Student: The target is the F subunit of a bacterial vacuolar H+-transporting two-sector ATPase: MKFFAIGDETMVAGFNLVGVDGIVVEGADDALEALDKALNSKDVGIVIVSERIASQIQERIEEYTFTHTFPLIIEVPDRTGPVEGRTSIRDLVRSAVGFNV

The starting antibody Fv, numbered sequentially along each chain, is: VH: EVQLQQSGAELVRPGALVKLSCKASGFTITNNFMHWVKQRPEQGLEWIGRINPKYGKTIYDPKFQGKASITADTSSNTAYLQLSSLTSEDTAVYYCARESFDSLEGLLDYWGQGTSVTVSS VL: DIQMTQSPASLSVSVGETVTITCRASENINDFLAWYQQKQGKSPQLLVYAADNLADGVPSRFSGSGSGTQYSLKINSLQSEDFGNYYCQHGTILSPVTFGGGTKLEIK

Folding the sequences together gives this model.
Amino acid sequence: MKFFAIGDETMVAGFNLVGVDGIVVEGADDALEALDKALNSKDVGIVIVSERIASQIQERIEEYTFTHTFPLIIEVPDRTGPVEGRTSIRDLVRSAVGFNV
Amino acid sequence: EVQLQQSGAELVRPGALVKLSCKASGFTITNNFMHWVKQRPEQGLEWIGRINPKYGKTIYDPKFQGKASITADTSSNTAYLQLSSLTSEDTAVYYCARESFDSLEGLLDYWGQGTSVTVSS
Amino acid sequence: DIQMTQSPASLSVSVGETVTITCRASENINDFLAWYQQKQGKSPQLLVYAADNLADGVPSRFSGSGSGTQYSLKINSLQSEDFGNYYCQHGTILSPVTFGGGTKLEIK
């Protein structure tokens, strides 16, 4: 079970230092391809996405997390900090649990 | 069983255009990247480019920009390579290959049988 | 772009011998390296992925090793069906694919 990081150069380099493979992406198109491949990999259990990148592909992340339990998608701040006004995985999970309770 | 079936050999004149096909069976190309690789007689492998059929996005080796055009038809589960302005340098065997999504590498785990293109004057 | 330097370019050996083929990357490729075998007149076939994992159906006399910029394919106790061309390859999810120049393995 591996981690895989998707984000900017600084984020990916930081994760590489602790043995987490990653890919540097600049925009939504590259991020969608990286995400789809990581989510289909048999070896990946957790995909780490910078919040800035996640905000650009939020619909795909929401679609995936609604239909799948694994791999997990975790959003982390990049060098620019959290992106205001977007839905995180925590908020999606919280909403789903609240609806069922 | 995963298979990639390529179209038959082509004998063409310089300056012509040719379109090669690669029909996949045993998997759906929309969940994979499809690659094209050139091999001149008695030469090594040269990567041409690849397509993501799900989004239609292509990436090419700069050497093949303007020479090659890669497309896919998801309804027929087929990838295509179009070669334009053919010269003797384009005489080669052309392979299609699937990029495995089982790992994070750009692995080419299944290859077609190859299509021979001969450009003769 | 990452360059892959493969050596030797050709090798003439006998059945039963052990050979090593090397591939050097121009920068650290983090074990994102595959090896392919191409027998004469056939398409390439995947042998090794992630530097040291054998693909399904590949005999255990094949092994991959290495890290960083230096990688090797070892073939123990060569058999007659092992002669042909061998290529290393680097690629990641979004990067271009890069092949080594190839190694022709010939019967002595």

All structures and changes in binding here are computed, not measured.

Student: Would you keep or drop a variant with VH Phe101Arg, Ser103Pro and Glu105Ser?

Tutor: Drop it; predicted binding suffers badly. In the starting CDR-H3, Phe101 rests against target Lys37 and Asn40, Ser103 grazes Lys37 and Ser41, and Glu105 makes a backbone hydrogen bond to Lys37. The variant has no reliable docking position. Arginine might repel the lysine, or proline might distort the loop.

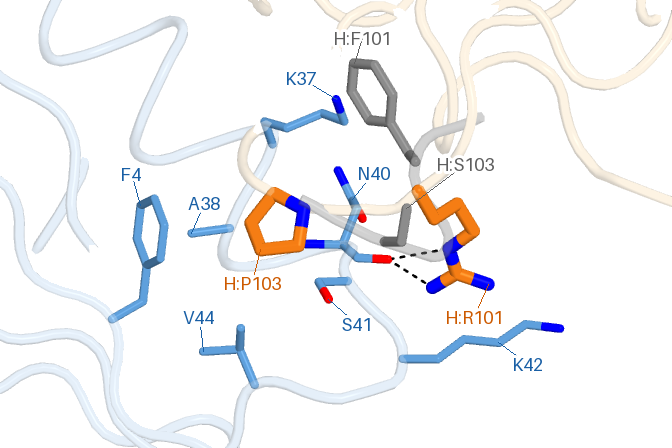
VH Phe101Arg and Ser103Pro near target Lys37, Asn40 and Ser41, with old side chains gray, new ones orange and target residues blue. Throughout, dashed lines are the polar contacts of just the one model drawn; only those that persist from model to model count as bonds in the text.

Student: Do VH Tyr55Phe and Ser100Tyr improve complementarity with the target?

Tutor: No, modelled binding worsens greatly. Tyr55, in CDR-H2, lies against target Leu32 and hydrogen-bonds to Asp36, while Ser100 makes a backbone hydrogen bond to Lys37. Phenylalanine lacks tyrosine's hydroxyl, and a ring at 100 may crowd the loop. The new complex is too uncertain to say which matters.

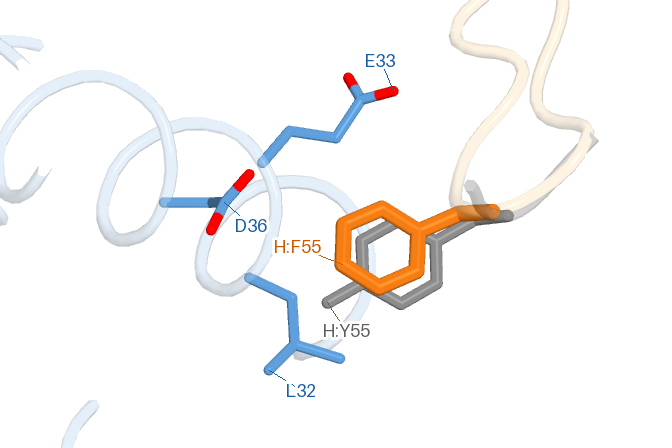
VH Tyr55Phe beside target Leu32, Glu33 and Asp36.

Student: Is the variant with VH Phe101Asp and VL Ile93Phe a stronger binder?

Tutor: No, it's predicted to bind about as well. Asp101 only brushes target Lys37 and Asn40, and VH Asp102 loses its salt bridge to target Lys42. In CDR-L3, Phe93 keeps isoleucine's contact with target Lys37 but trades Phe4 for Ile23, Glu33 and Ala34. Gains and losses may cancel, so the starting design remains the running best.

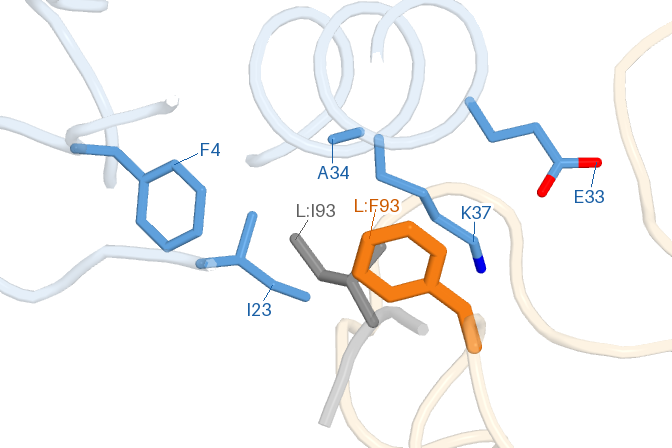
VL Ile93Phe among target Phe4, Ile23, Glu33, Ala34 and Lys37.

Student: Assume VH Ser100Glu, Asp102Gln and Leu104Val are introduced. Is binding predicted to drop?

Tutor: Yes, steeply, and the binder's placement becomes uncertain. Neutral glutamine cannot reproduce Asp102's salt bridge to target Lys42. Valine may be too short to replace Leu104 against target Phe4, Ala38 and Ser41, and glutamate adds bulk and charge where Ser100 meets target Lys37. Any of these could contribute.

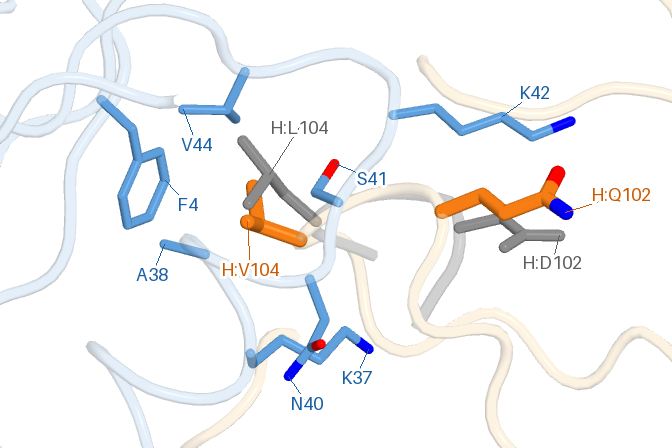
VH Leu104Val and Asp102Gln near target Phe4, Ala38, Ser41 and Lys42.

Student: True or false: the variant with VH Asn52Ser and Leu104Ala binds less tightly than the running best.

Tutor: True, it's expected to bind less tightly. Asn52 touches and hydrogen-bonds to target Glu33, and Leu104 covers target Phe4 and Ala38. Both replacements are shorter and may not reach those partners, though the modelled complex is too unreliable to show it.

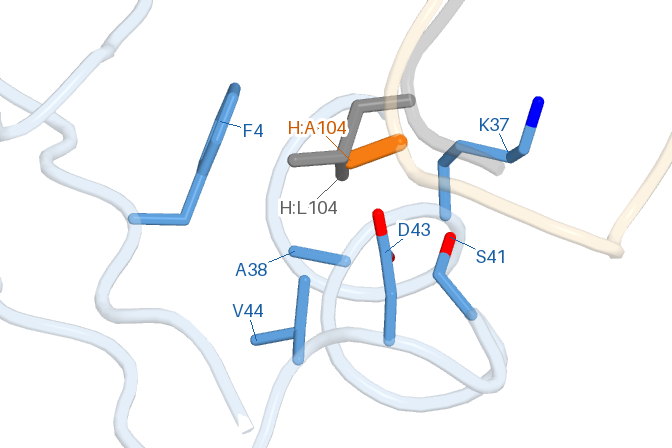
VH Leu104Ala facing target Phe4, Ala38 and Ser41.

Student: How do VH Ser103Thr and VL Ser95Thr change affinity?

Tutor: They're predicted to raise it, so this becomes the running best. The contacts at these positions don't explain why: Thr103 skims target Lys37 and Ser41 just as serine does, and residue 95 has no persistent contact before or after. Threonine's branching might steady the loops.

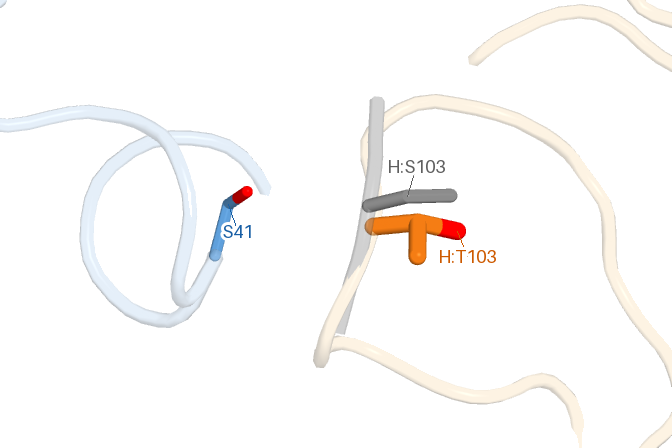
VH Ser103Thr next to target Ser41.

Student: Would you keep or drop a variant with VH Phe101Arg and Asp102Ile?

Tutor: Drop it; computed binding falls sharply, with no dependable bound arrangement. In the running best, Phe101 leans on target Lys37 and Asn40, both binder residues make backbone hydrogen bonds to Ser41, and Asp102 holds Lys42 through backbone and salt bridge. Adding a positive charge while removing a negative one probably suits this lysine-rich patch poorly.

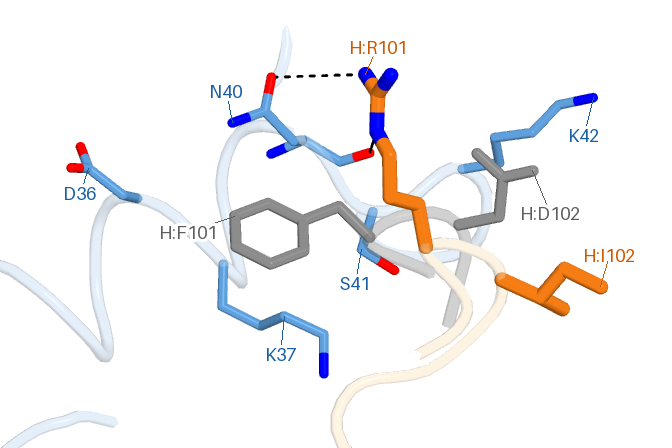
VH Phe101Arg and Asp102Ile near target Lys37, Asn40, Ser41 and Lys42.

Student: Do VH Phe101Arg and Asp102Ser, with VL Leu94Ser, improve complementarity?

Tutor: No, predicted binding is much worse, and no trustworthy complex emerges. The same unpromising charge shift faces target Lys37 and Lys42. Small, polar serine also replaces the leucine that nestles against target Ile23, Asp30 and Glu33. The effects can't be separated.

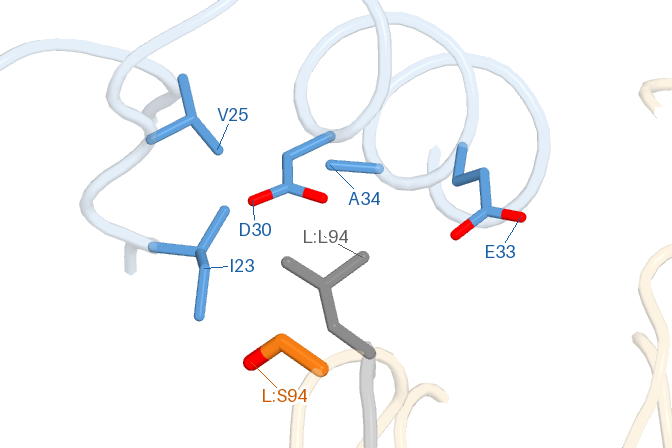
VL Leu94Ser, overlaid on the earlier design's pose, near target Ile23, Asp30 and Glu33.

Student: Is the VL Leu94Glu variant a stronger binder?

Tutor: No, it's modelled as far weaker, without a settled position on the target. As a lone substitution, it shows that this site matters. Glutamate would put a negative charge beside target Asp30 and Glu33 and offer less hydrophobic surface to Ile23, so repulsion and poorer packing are both plausible.

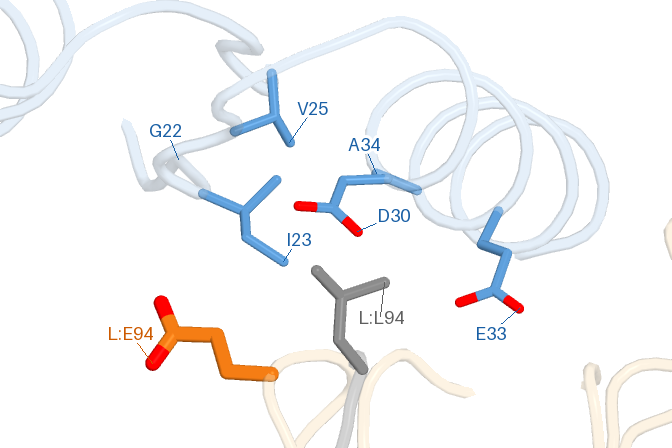
VL Leu94Glu beside target Ile23, Asp30 and Glu33.

Student: Assume VH Glu99Ile, Phe101Leu and Gly106Ala are introduced. Is binding predicted to drop?

Tutor: Yes, by a lot. All three original residues meet target Lys37: Glu99 through a salt bridge, Phe101 through packing and Gly106 only lightly. Isoleucine cannot pair with that charge, and alanine may restrict a loop that glycine leaves flexible. With the new docking unresolved, these remain guesses.

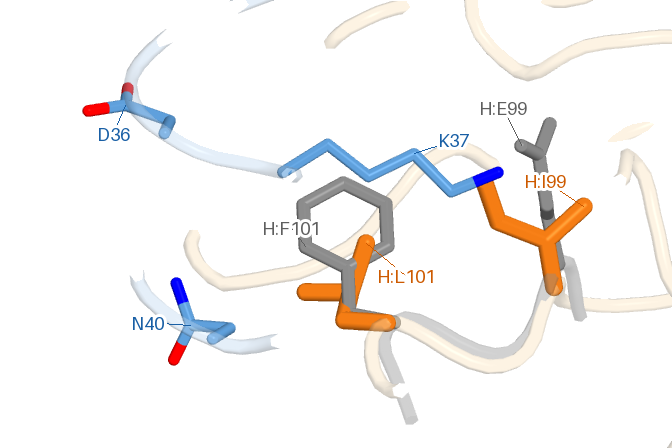
VH Phe101Leu and Glu99Ile, overlaid on the earlier design's pose, near target Lys37 and Asn40.

Student: True or false: the VH Lys57Ser variant binds less tightly than the running best.

Tutor: True, far less tightly in the prediction, which no longer places the binder convincingly. Lys57 reaches from CDR-H2 to form salt bridges with target Asp30 and Glu33. Serine has neither the length nor the charge, and since nothing else is substituted, losing those bridges is the likely cause.

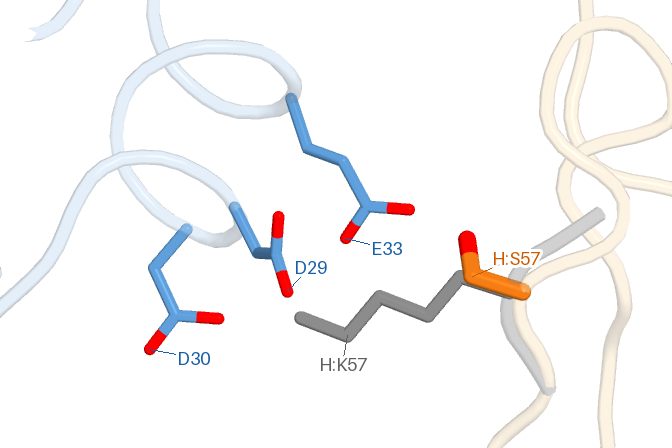
VH Lys57Ser, overlaid on the earlier design's pose, near target Asp29, Asp30 and Glu33.

Student: How do VH Thr103Phe and VL Leu94Ala change affinity?

Tutor: They're expected to lower it greatly, leaving the complex ill-defined. Thr103 sits at the fringe of target Lys37 and Ser41, where a ring might not fit. Alanine removes most of the side chain that meets target Ile23, Asp30 and Glu33. Either could be responsible.

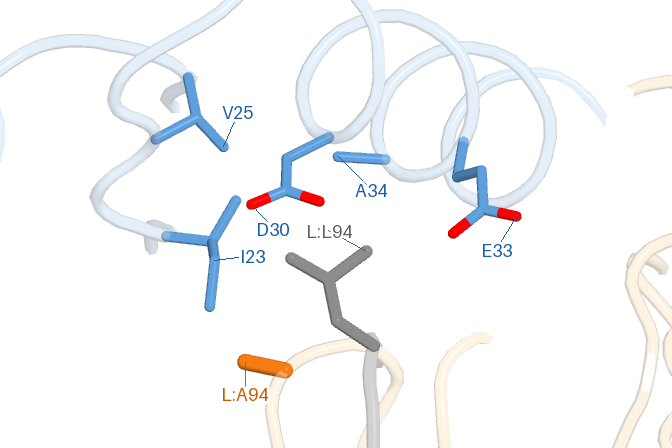
VL Leu94Ala, overlaid on the earlier design's pose, facing target Ile23, Asp30 and Glu33.

Student: Would you keep or drop a variant with VH Phe101Asn, Leu104Gly and Glu105Asn?

Tutor: Drop it; modelled binding suffers severely and the docking is doubtful. Glycine leaves no side chain where Leu104 fits against target Phe4, Ala38, Ser41 and Val44. That is a plausible cause, but the asparagines also alter the residues that pack and hydrogen-bond at target Lys37.

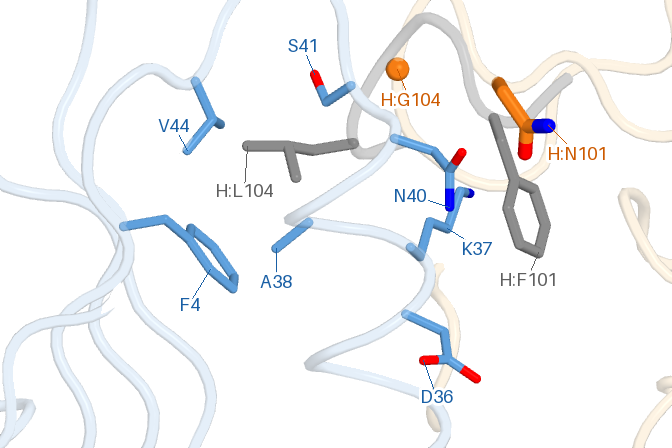
VH Phe101Asn and Leu104Gly, overlaid on the earlier design's pose, near target Phe4, Lys37, Ala38 and Val44.

Student: Do VH Asp102Tyr and VL Leu94Met improve complementarity?

Tutor: No, computed binding worsens considerably. Met94 keeps leucine's contacts and adds target Ala34. Tyr102 still touches target Lys42, but the salt bridge and the hydrogen bonds to Ser41 and Lys42 disappear, as does VH Phe101's backbone bond to Ser41. That points toward the tyrosine, although neither substitution appears alone.

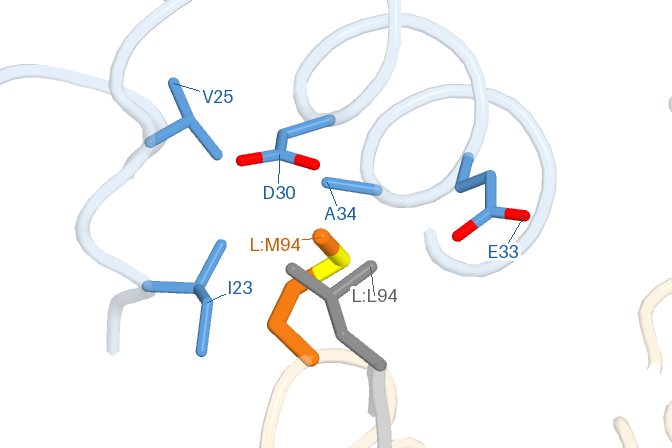
VL Leu94Met among target Ile23, Asp30, Glu33 and Ala34.

Student: Is the VL Phe32Tyr variant a stronger binder?

Tutor: Yes, it's predicted to be stronger, and it becomes the running best. Phe32, in CDR-L1, has no lasting contact with the target. Tyrosine both touches and hydrogen-bonds to Asp21 in a target loop. The only chemical difference is a hydroxyl, a good donor for a carboxylate, so that probably explains the gain.

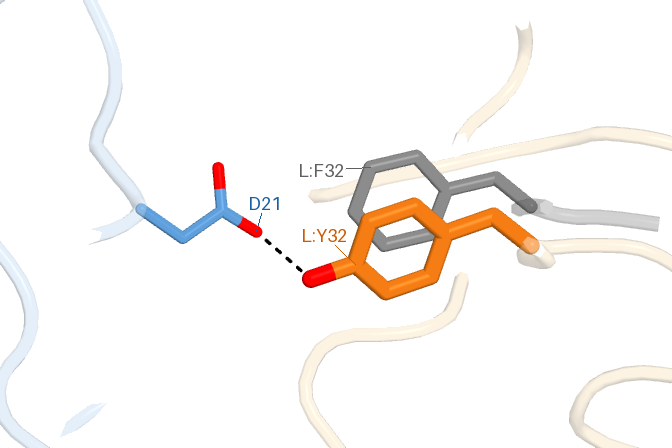
VL Phe32Tyr beside target Asp21.

Student: Assume VL Thr92Phe and Leu94Ile are introduced. Is binding predicted to drop?

Tutor: No, it's predicted to rise, and both are carried forward. Thr92 makes no regular contact, whereas phenylalanine reaches target Phe4, Asp21 and Ile23. Ile94 retains leucine's partners and adds target Ala34. Elsewhere, VL Ile93 gains a backbone hydrogen bond to target Lys37, while VH Glu99 loses its packing there. Fuller coverage of the target's hydrophobic strand residues probably helps, though the credit can't be divided.

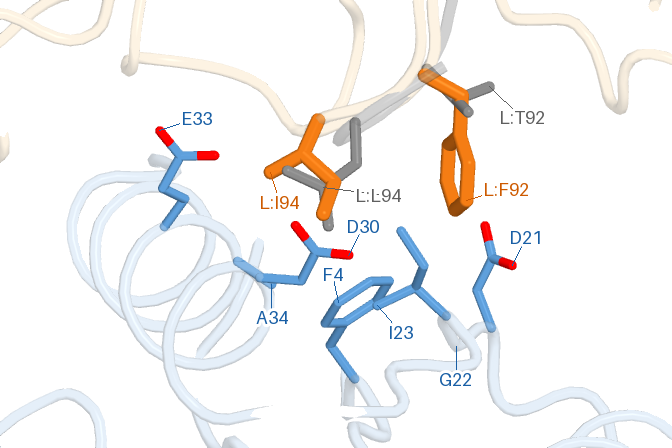
VL Leu94Ile and Thr92Phe near target Phe4, Asp21, Ile23 and Ala34.

Student: True or false: the VH Leu104Trp variant binds less tightly than the running best.

Tutor: True, much less tightly, according to the prediction. Tryptophan still meets target Phe4, Ser41 and Val44 but loses Ala38. Backbone hydrogen bonds also vanish, from VH Phe101, Asp102 and Glu105 to target Ser41, Lys42 and Lys37 respectively. The large ring seems to pry CDR-H3 out of position.

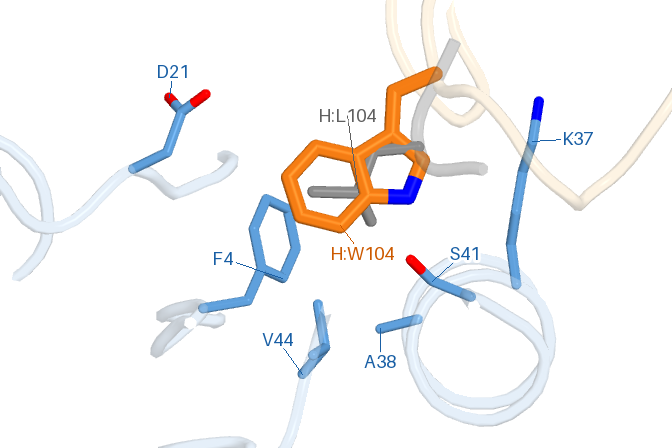
VH Leu104Trp among target Phe4, Ala38, Ser41 and Val44.

Student: How do VH Ser100Ala and Phe101Ser, with VL Ile93Val, change affinity?

Tutor: They're expected to raise it, giving a new running best. Ala100 makes a backbone hydrogen bond to target Lys37, which Ser100 by now only grazes. VH Thr103 gains one too, and VH Phe33 settles against that lysine. Ser101 gives up phenylalanine's packing and its bond to target Ser41. Val93 keeps isoleucine's packing on target Phe4, Ile23, Ala34 and Lys37, but loses the backbone bond. Smaller side chains may together let CDR-H3 close around the lysine.

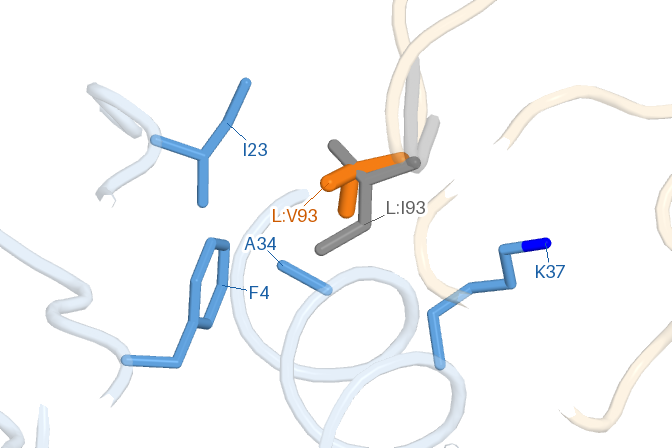
VL Ile93Val against target Phe4, Ile23, Ala34 and Lys37.

Student: Which design is best overall?

Tutor: That last variant, predicted to bind far better than the start, with a confidently modelled interface. It carries VH Ser100Ala, Phe101Ser and Ser103Thr, plus VL Phe32Tyr, Thr92Phe, Ile93Val, Leu94Ile and Ser95Thr.

Its sequence is: VH: EVQLQQSGAELVRPGALVKLSCKASGFTITNNFMHWVKQRPEQGLEWIGRINPKYGKTIYDPKFQGKASITADTSSNTAYLQLSSLTSEDTAVYYCAREASDTLEGLLDYWGQGTSVTVSS VL: DIQMTQSPASLSVSVGETVTITCRASENINDYLAWYQQKQGKSPQLLVYAADNLADGVPSRFSGSGSGTQYSLKINSLQSEDFGNYYCQHGFVITPVTFGGGTKLEIK

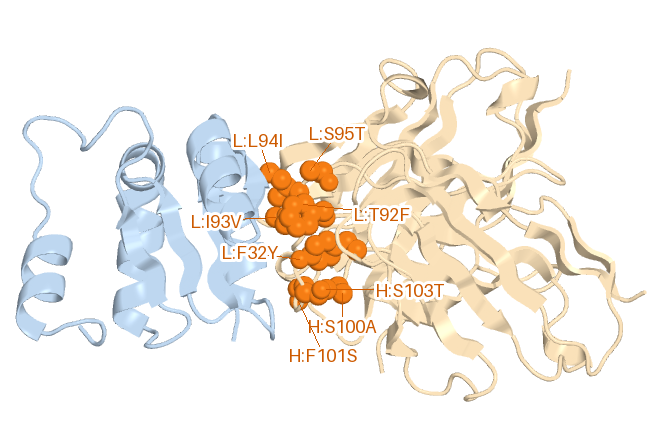
The whole final complex, with the target pale blue, the binder pale orange and side chains that differ from the start as orange spheres.

Student: What does this target want from a binder?

Tutor: The predictions favor matching the charges along its helix. Target Asp30, Glu33 and Asp36 are met by positive VH Arg50, Lys54 and Lys57, with hydrogen bonds from VH Asn52 and Tyr55. Target Lys37 and Lys42 pair with acidic VH Glu99 and Asp102 and with the CDR-H3 backbone, which seems to do well with small residues at 100, 101 and 103.

They also favor fitted hydrophobic side chains around target Phe4 and Ile23: leucine at VH 104, and phenylalanine, valine and isoleucine at VL 92, 93 and 94. Tyrosine at VL 32 supplies a donor for target Asp21.

The clearest things to avoid, each seen alone, are serine at VH 57, glutamate at VL 94 and tryptophan at VH 104. Combined substitutions also caution against arginine at VH 101, losing the aspartate at VH 102, and shrinking VH 104 or VL 94.